Client: The target is a phage head-tail adapter protein from Clostridiaceae: MSINSNMKPIMLQKKGKVKSPTGAPKEQWVDVKIINVAIFKTNDMLNTNSTKYNESSHTGLTFYKDVKEGINRLIKDNLVYNVTSANSQGRLNNLLLKVVDTNV

The starting nanobody, numbered sequentially like the target, is: EVQLVESGGGLVQPGGSLTLSCAASGFTFSLRSMAWYRQAPGKKRELVAAIYIDGDAYYMDSVKGRFTISRDNAKNSVYLQMNSLRAEDTAVYYCARYGGGDTPRLSWGQGTLVTVSS

Predicted structure:
Amino acid sequence: MSINSNMKPIMLQKKGKVKSPTGAPKEQWVDVKIINVAIFKTNDMLNTNSTKYNESSHTGLTFYKDVKEGINRLIKDNLVYNVTSANSQGRLNNLLLKVVDTNV
Amino acid sequence: EVQLVESGGGLVQPGGSLTLSCAASGFTFSLRSMAWYRQAPGKKRELVAAIYIDGDAYYMDSVKGRFTISRDNAKNSVYLQMNSLRAEDTAVYYCARYGGGDTPRLSWGQGTLVTVSS
Repeated sequence: MSINSNMKPIMLQKKGKVKSPTGAPKEQWVDVKIINVAIFKTNDMLNTNSTKYNESSHTGLTFYKDVKEGINRLIKDNLVYNVTSANSQGRLNNLLLKVVDTNV
Repeated sequence: EVQLVESGGGLVQPGGSLTLSCAASGFTFSLRSMAWYRQAPGKKRELVAAIYIDGDAYYMDSVKGRFTISRDNAKNSVYLQMNSLRAEDTAVYYCARYGGGDTPRLSWGQGTLVTVSS
């Protein structure tokens, strides 16, 4: 099974500031680029010493290295995945993700 | 209210061309990346092309060199020029807007049907 065959194009966003019509900075999520990510549900029966792993809903694998926890999120269709951890290993960036149903 | 209205679909022979258009309203168009998705019968909806705020573009591998996405911020419109059409391009094509801030979900319209058949 190829990691590439499980990767799907997903919009990567980051926290940023843009100027409002009045010139004041306004925080919002801005599009960075579409990156290929394979997303998997975490194994609910696996309990580790990692608090971040135990609190995540999904894991991700991507060749794109510039993904940072607390800064980036992924947008796939109607789902938002906050990046709660990013750990580069060799050519892969291993992501822990928390799915958010809405961001109203 | 966000509205995305696709047009330009139809029946075309293999090797032919079509231009899809999407008229957008209800949001600040120049501040959002836009995309075209498609869904063939019995298949999952897939991203075809996207155009960023700065006009740079993404294309799925199977359409690179054949499709061109473009935008006109003055007309709140996004376009998909489709050339060298193949039967596998047959699908309903949807214009989509990427969300931000407090509305992160994609918004998209009702779609326009493209049929590539001899």

Consultant: Every structure and effect on binding here is computed rather than measured.

Client: True or false: compared with the start, Y52F/T103W changes binding very little.

Consultant: False; predicted binding improves, making this candidate the incumbent. In CDR2, Y52 lies against target M11 and K33 and hydrogen-bonds to the I34 backbone. F52 gives up that bond but packs more broadly, adding target D31, V32 and I34. Binder S33 loses its backbone bond to target D31. CDR3 position 103 makes no lasting contact either way, though the pairing leaves the credit uncertain.

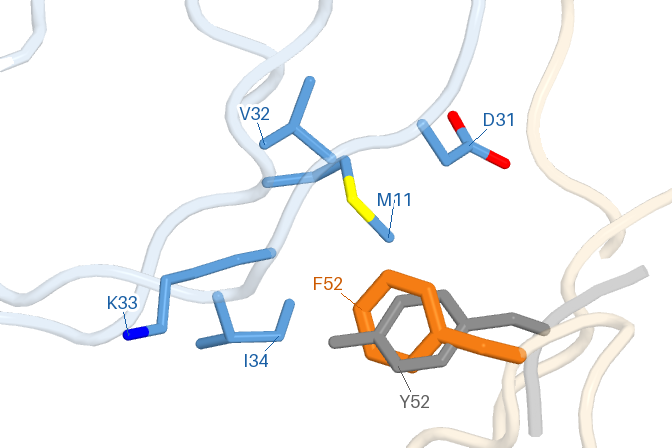
Y52F near target M11, K33 and I34, with the old side chain gray, the new one orange and target residues blue. The close-ups each come from a single predicted structure, whose polar contacts are dashed; the text goes by what most predictions agree on, which may be fewer bonds.

Client: Give me a call on F52D/Y58G: keep, cut, or indifferent?

Consultant: Keep; modelled binding improves, so this becomes the incumbent. D52 forms a salt bridge with target K33 and a hydrogen bond to the I34 backbone, which plausibly suit a carboxylate. G58, also in CDR2, surrenders most of tyrosine's packing against target P9 and I34. The pose shifts: binder S33 regains its backbone bond, and framework Y37 bonds to target D77.

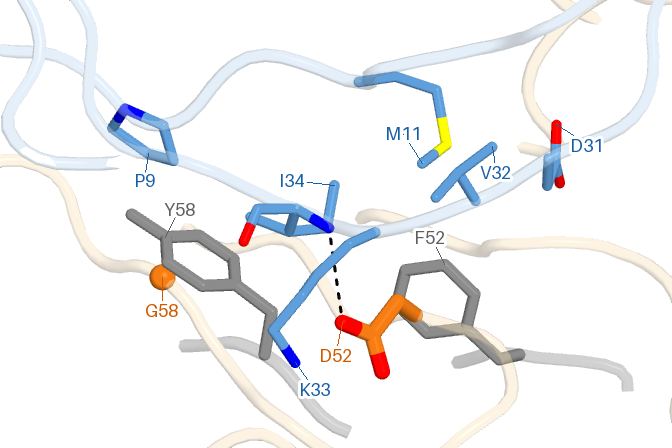
F52D/Y58G with target P9, K33 and I34.

Client: True or false: the Y98V/G101I candidate binds less tightly than the incumbent.

Consultant: True, far less tightly in the prediction. In the incumbent's CDR3, Y98 rests on target M11, I34 and I75, while G101 bonds backbone to backbone with target W29. Valine may underfill that hydrophobic patch and isoleucine may strain the loop, but no reliable pose emerges to check.

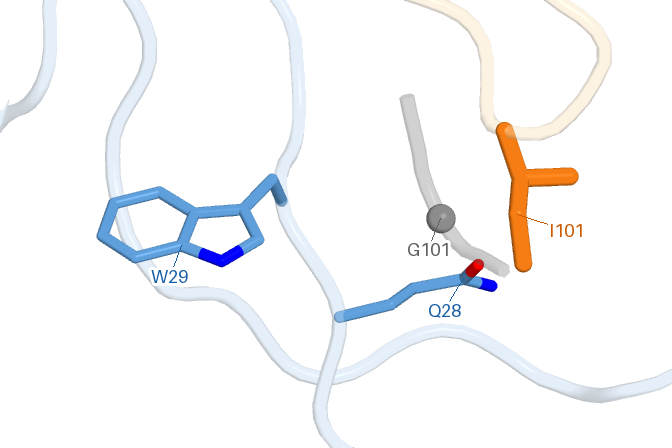
G101I overlaid on the earlier pose, beside target Q28 and W29.

Client: Does D52N/G101L make this a weaker binder?

Consultant: Yes, it is predicted to be much weaker, with no dependable pose. Asparagine lacks the charge that pairs with target K33, and leucine adds bulk by target W29. Either could be responsible.

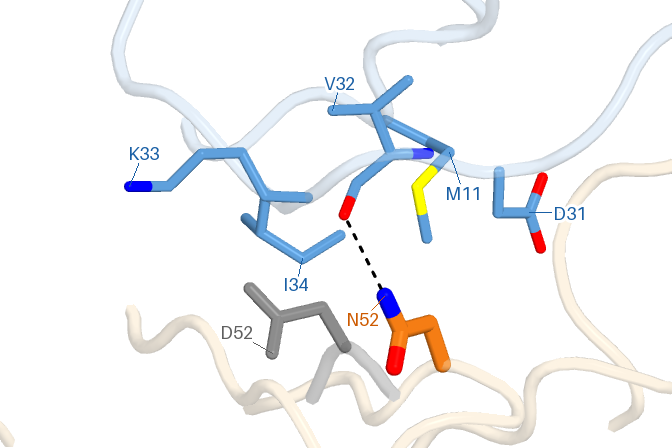
D52N with target K33 and I34.

Client: Consider L31V/G99A. Does it raise, lower, or preserve binding?

Consultant: It raises computed binding, and both mutations enter the incumbent. CDR1 residue 31 only grazes target D31 before and after, and CDR3 residue 99 keeps its backbone bond to target Q13. Binder R32 gains a salt bridge to target D31, while some packing elsewhere goes. Alanine may steady the loop, but the contacts don't settle the cause.

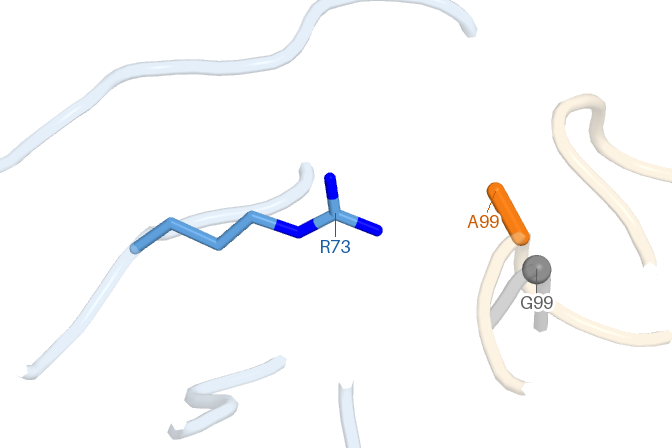
G99A with target R73.

Client: What's the effect of A50D/L106Y on binding?

Consultant: Negative, and strongly so in the prediction, which finds no trustworthy pose. Binder A50 sits against target I34, where a charge is probably unwelcome. Binder L106 lies against target D77, where tyrosine may not fit.

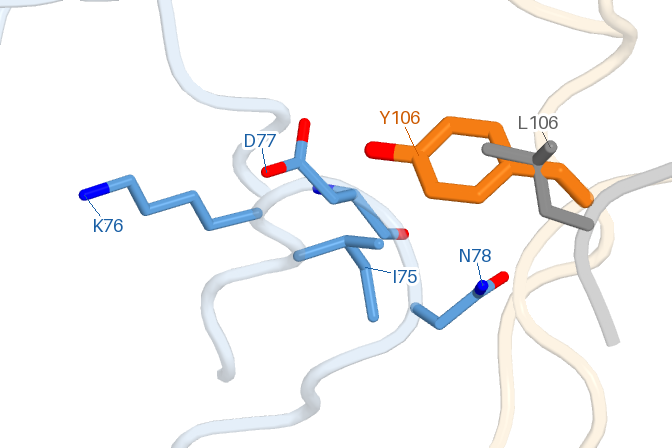
L106Y overlaid on the earlier pose, near target D77 and N78.

Client: True or false: compared with the incumbent, D52Y/Y98F changes binding very little.

Consultant: False; predicted binding deteriorates sharply, and the nanobody sits differently. Y52 only brushes target I34, without the backbone bond or the K33 salt bridge. F98 keeps target I34 but loses M11 and I75. Both positions lose contacts, so neither can be singled out.

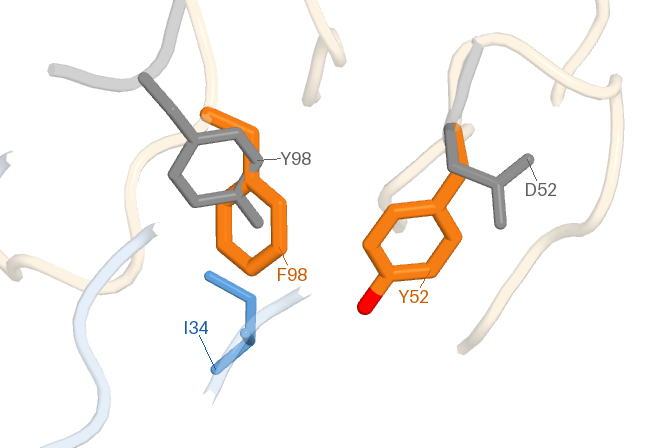
D52Y/Y98F near target I34, with the old binder overlaid on the new pose.

Client: Your call on I51Y/D102G: keep, cut, or indifferent?

Consultant: Cut; expected binding is far worse, and the pose is uncertain. D102G removes CDR3's salt bridge to target K26. Binder I51 hardly reaches target I34, so tyrosine there might instead disturb CDR2's own packing.

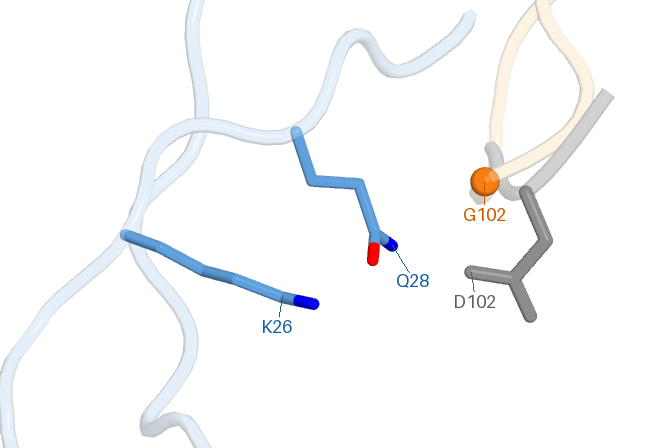
D102G with target K26 and Q28.

Client: True or false: D52I/G101L binds less tightly than the incumbent.

Consultant: True, by a wide predicted margin. I52 touches target M11 in place of the polar bonds to K33 and I34, and L101 loses the backbone bond to target W29. The pose shifts, also costing binder R32 its salt bridge and S33 its backbone bond to target D31. New packing elsewhere apparently cannot compensate.

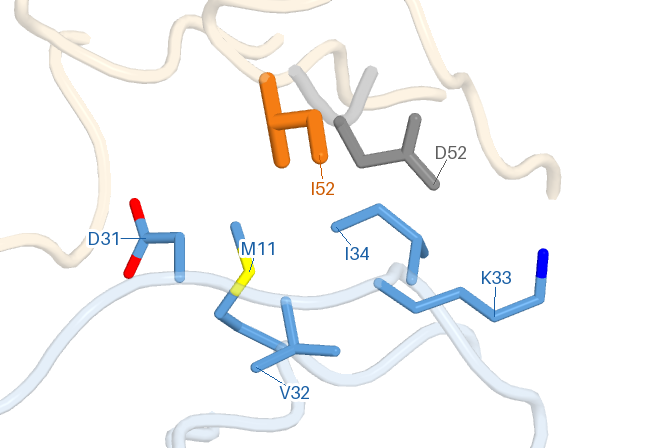
D52I with target M11, K33 and I34.

Client: Does Y98F/G101Y weaken the binder?

Consultant: Yes, greatly, according to the model, which cannot place it with confidence. Position 98 loses only its hydroxyl at the target's hydrophobic patch, while position 101 gains a large ring by target W29. Each position has changed in other losing candidates, but never alone.

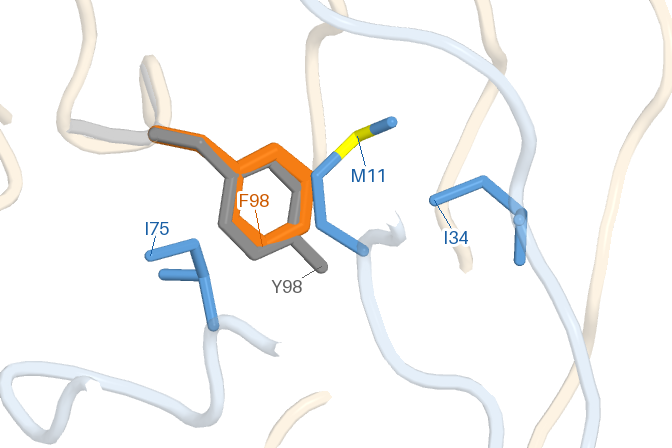
Y98F with target M11, I34 and I75.

Client: Consider R32K/P104T. Does it raise, lower, or preserve binding?

Consultant: It lowers predicted binding steeply, leaving no reliable pose. Lysine keeps R32's charge but may not reproduce its geometry against target D31. Binder P104 scarcely meets target T102, so its role may be shaping CDR3.

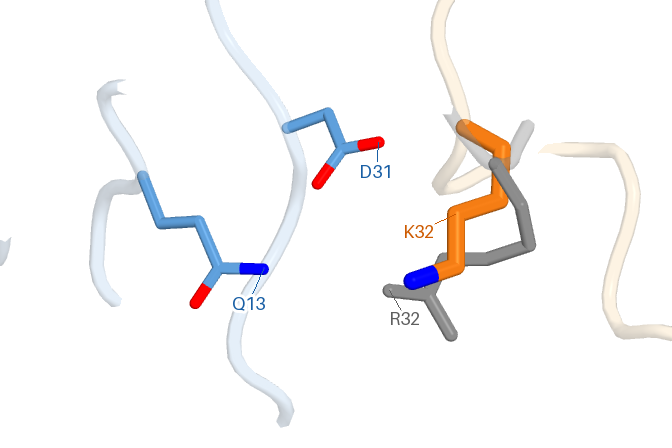
R32K with target Q13 and D31.

Client: What's the effect of R32H/I53A?

Consultant: Negative; computed binding falls far, and no pose is convincing. Histidine is shorter than arginine and mostly neutral, probably a poor partner for target D31. Binder I53 only skims that aspartate, so its contacts explain little.

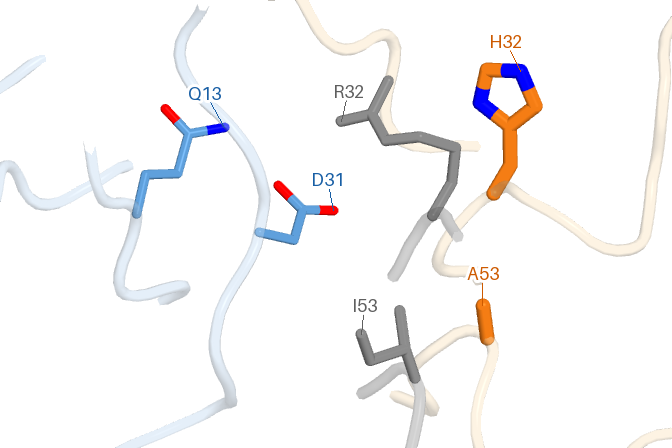
R32H/I53A with target Q13 and D31.

Client: True or false: V31W/G58P changes binding very little.

Consultant: False; modelled binding deteriorates badly, with the placement unresolved. Binder V31 merely grazes target D31, as G58 does P9 and I34, so lost contacts hardly account for it. Tryptophan's bulk or proline's backbone restriction might.

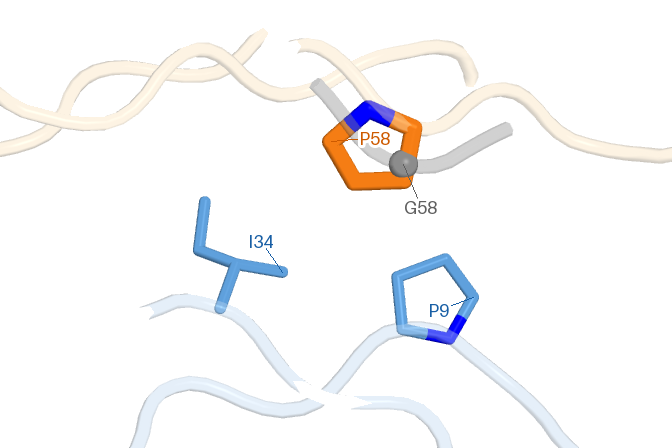
G58P with target P9 and I34.

Client: Keep, cut, or indifferent on G58Y/G101Y?

Consultant: Cut; predicted binding is much worse, without a credible pose. Restoring tyrosine near target P9 and I34 comes with losing the glycine that bonds to target W29. Every candidate replacing G101 so far fares badly, suggesting that this backbone pairing needs glycine's size or flexibility.

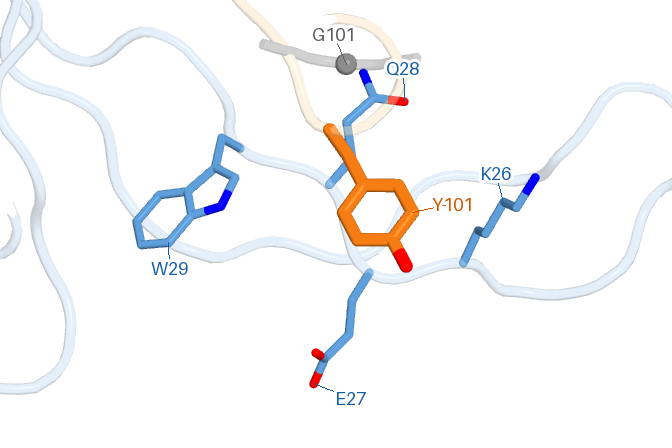
G101Y with target K26, Q28 and W29.

Client: True or false: V31K/R105P binds less tightly than the incumbent.

Consultant: True; it is expected to bind far less tightly, and its pose is unclear. Proline removes the arginine that hydrogen-bonds to target N103 and may distort CDR3. A lysine near target D31 sounds attractive, but it doesn't rescue this pair.

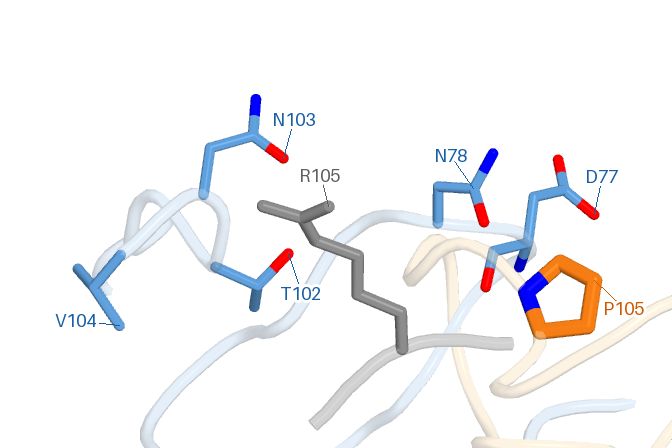
R105P overlaid on the earlier pose, near target N78, T102 and N103.

Client: Does V31E/D52Y make a weaker binder?

Consultant: Yes, a far weaker one by prediction, with no settled pose. Tyrosine cannot keep the salt bridge to target K33, and glutamate may be repelled by target D31.

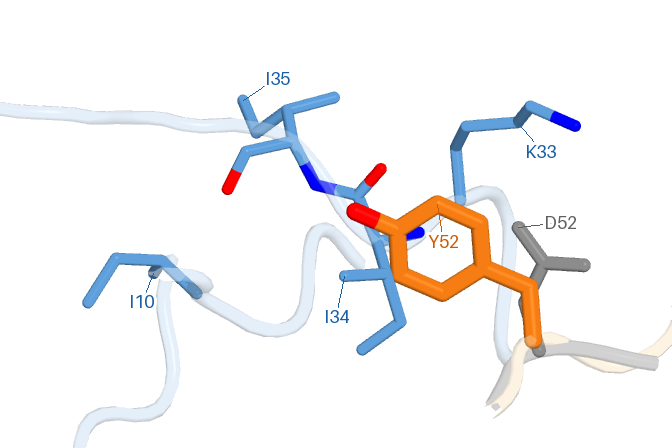
D52Y overlaid on the earlier pose, near target K33 and I34.

Client: Consider V31L/W103T. Does it raise, lower, or preserve binding?

Consultant: It roughly preserves predicted binding, and the incumbent stays. Both positions return to their starting residues, with 31 still grazing target D31 and 103 still lacking steady contact. Binder R32's salt bridge disappears at little apparent cost, so its loss alone probably doesn't explain the R32 candidates. This also hints that Y52F and G99A mattered more than their partners, though neither is isolated.

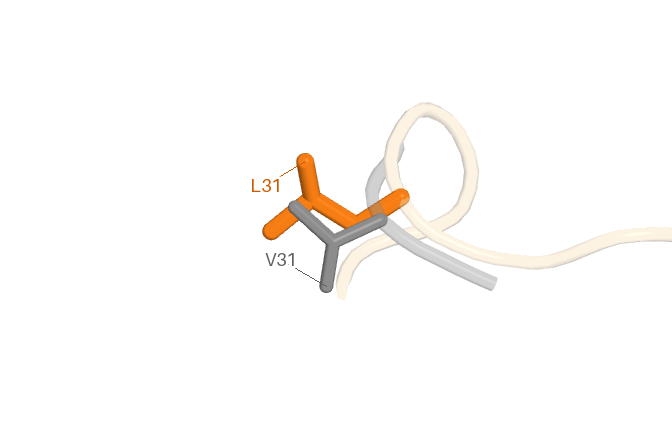
V31L, with no target residue close enough to draw.

Client: What's the effect of G58E/Y59S?

Consultant: Negative; modelled binding worsens. E58 packs against target P9, I34 and N36 and hydrogen-bonds to N36, while position 59 still just brushes P9. However, binder D54 loses its salt bridge to target K33, D56 its packing there, and L106 its contact with target D77. Those losses may outweigh the gains.

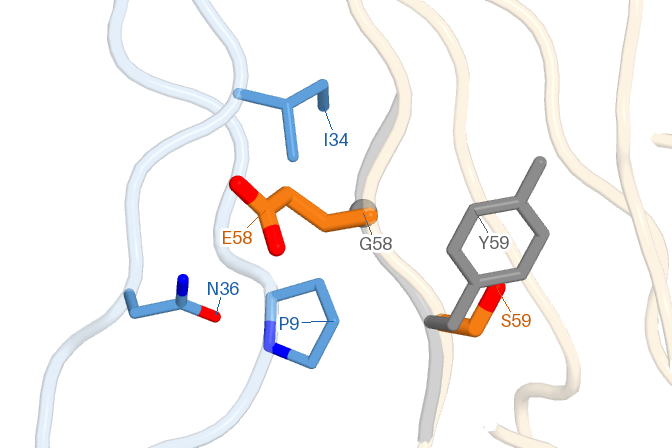
G58E/Y59S with target P9, I34 and N36.

Client: Which design comes out best overall?

Consultant: The incumbent, carrying L31V/Y52D/Y58G/G99A/T103W. It is predicted to bind far better than the start, with a confidently modelled interface: EVQLVESGGGLVQPGGSLTLSCAASGFTFSVRSMAWYRQAPGKKRELVAAIDIDGDAGYMDSVKGRFTISRDNAKNSVYLQMNSLRAEDTAVYYCARYAGGDWPRLSWGQGTLVTVSS

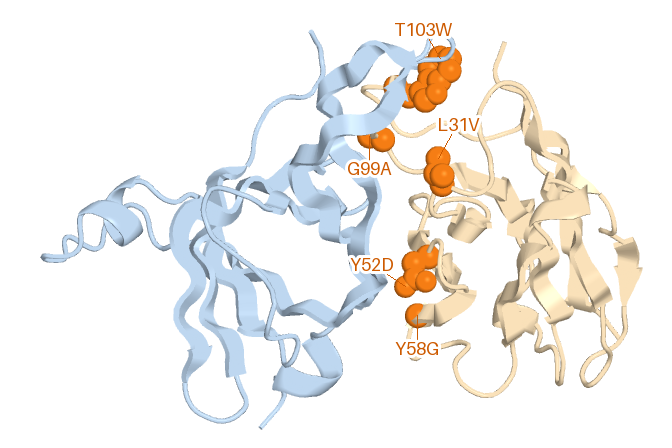
The final complex, with the target pale blue, the binder pale orange and side chains differing from the start as orange spheres.

Client: What does this target want from a binder?

Consultant: The predictions favor acidic side chains facing its lysines: binder D52, D54 and D56 around target K33, and binder D102 at target K26. They favor tyrosine at 98 over target M11, I34 and I75, with small, nonpolar A50 beside I34. Backbone bonds run from binder S33, A99 and G101 to target D31, Q13 and W29, respectively. Binder Y37 and L106 meet target D77, R105 reaches target N103, and arginine is the safer choice at 32.

Binder position 31 appears to accept valine or leucine, and 103 tryptophan or threonine. The predictions disfavor candidates that neutralize D52, replace Y98, put a charge at 50, or enlarge G58 or G101. Because the mutations come in pairs, each of these preferences remains an inference.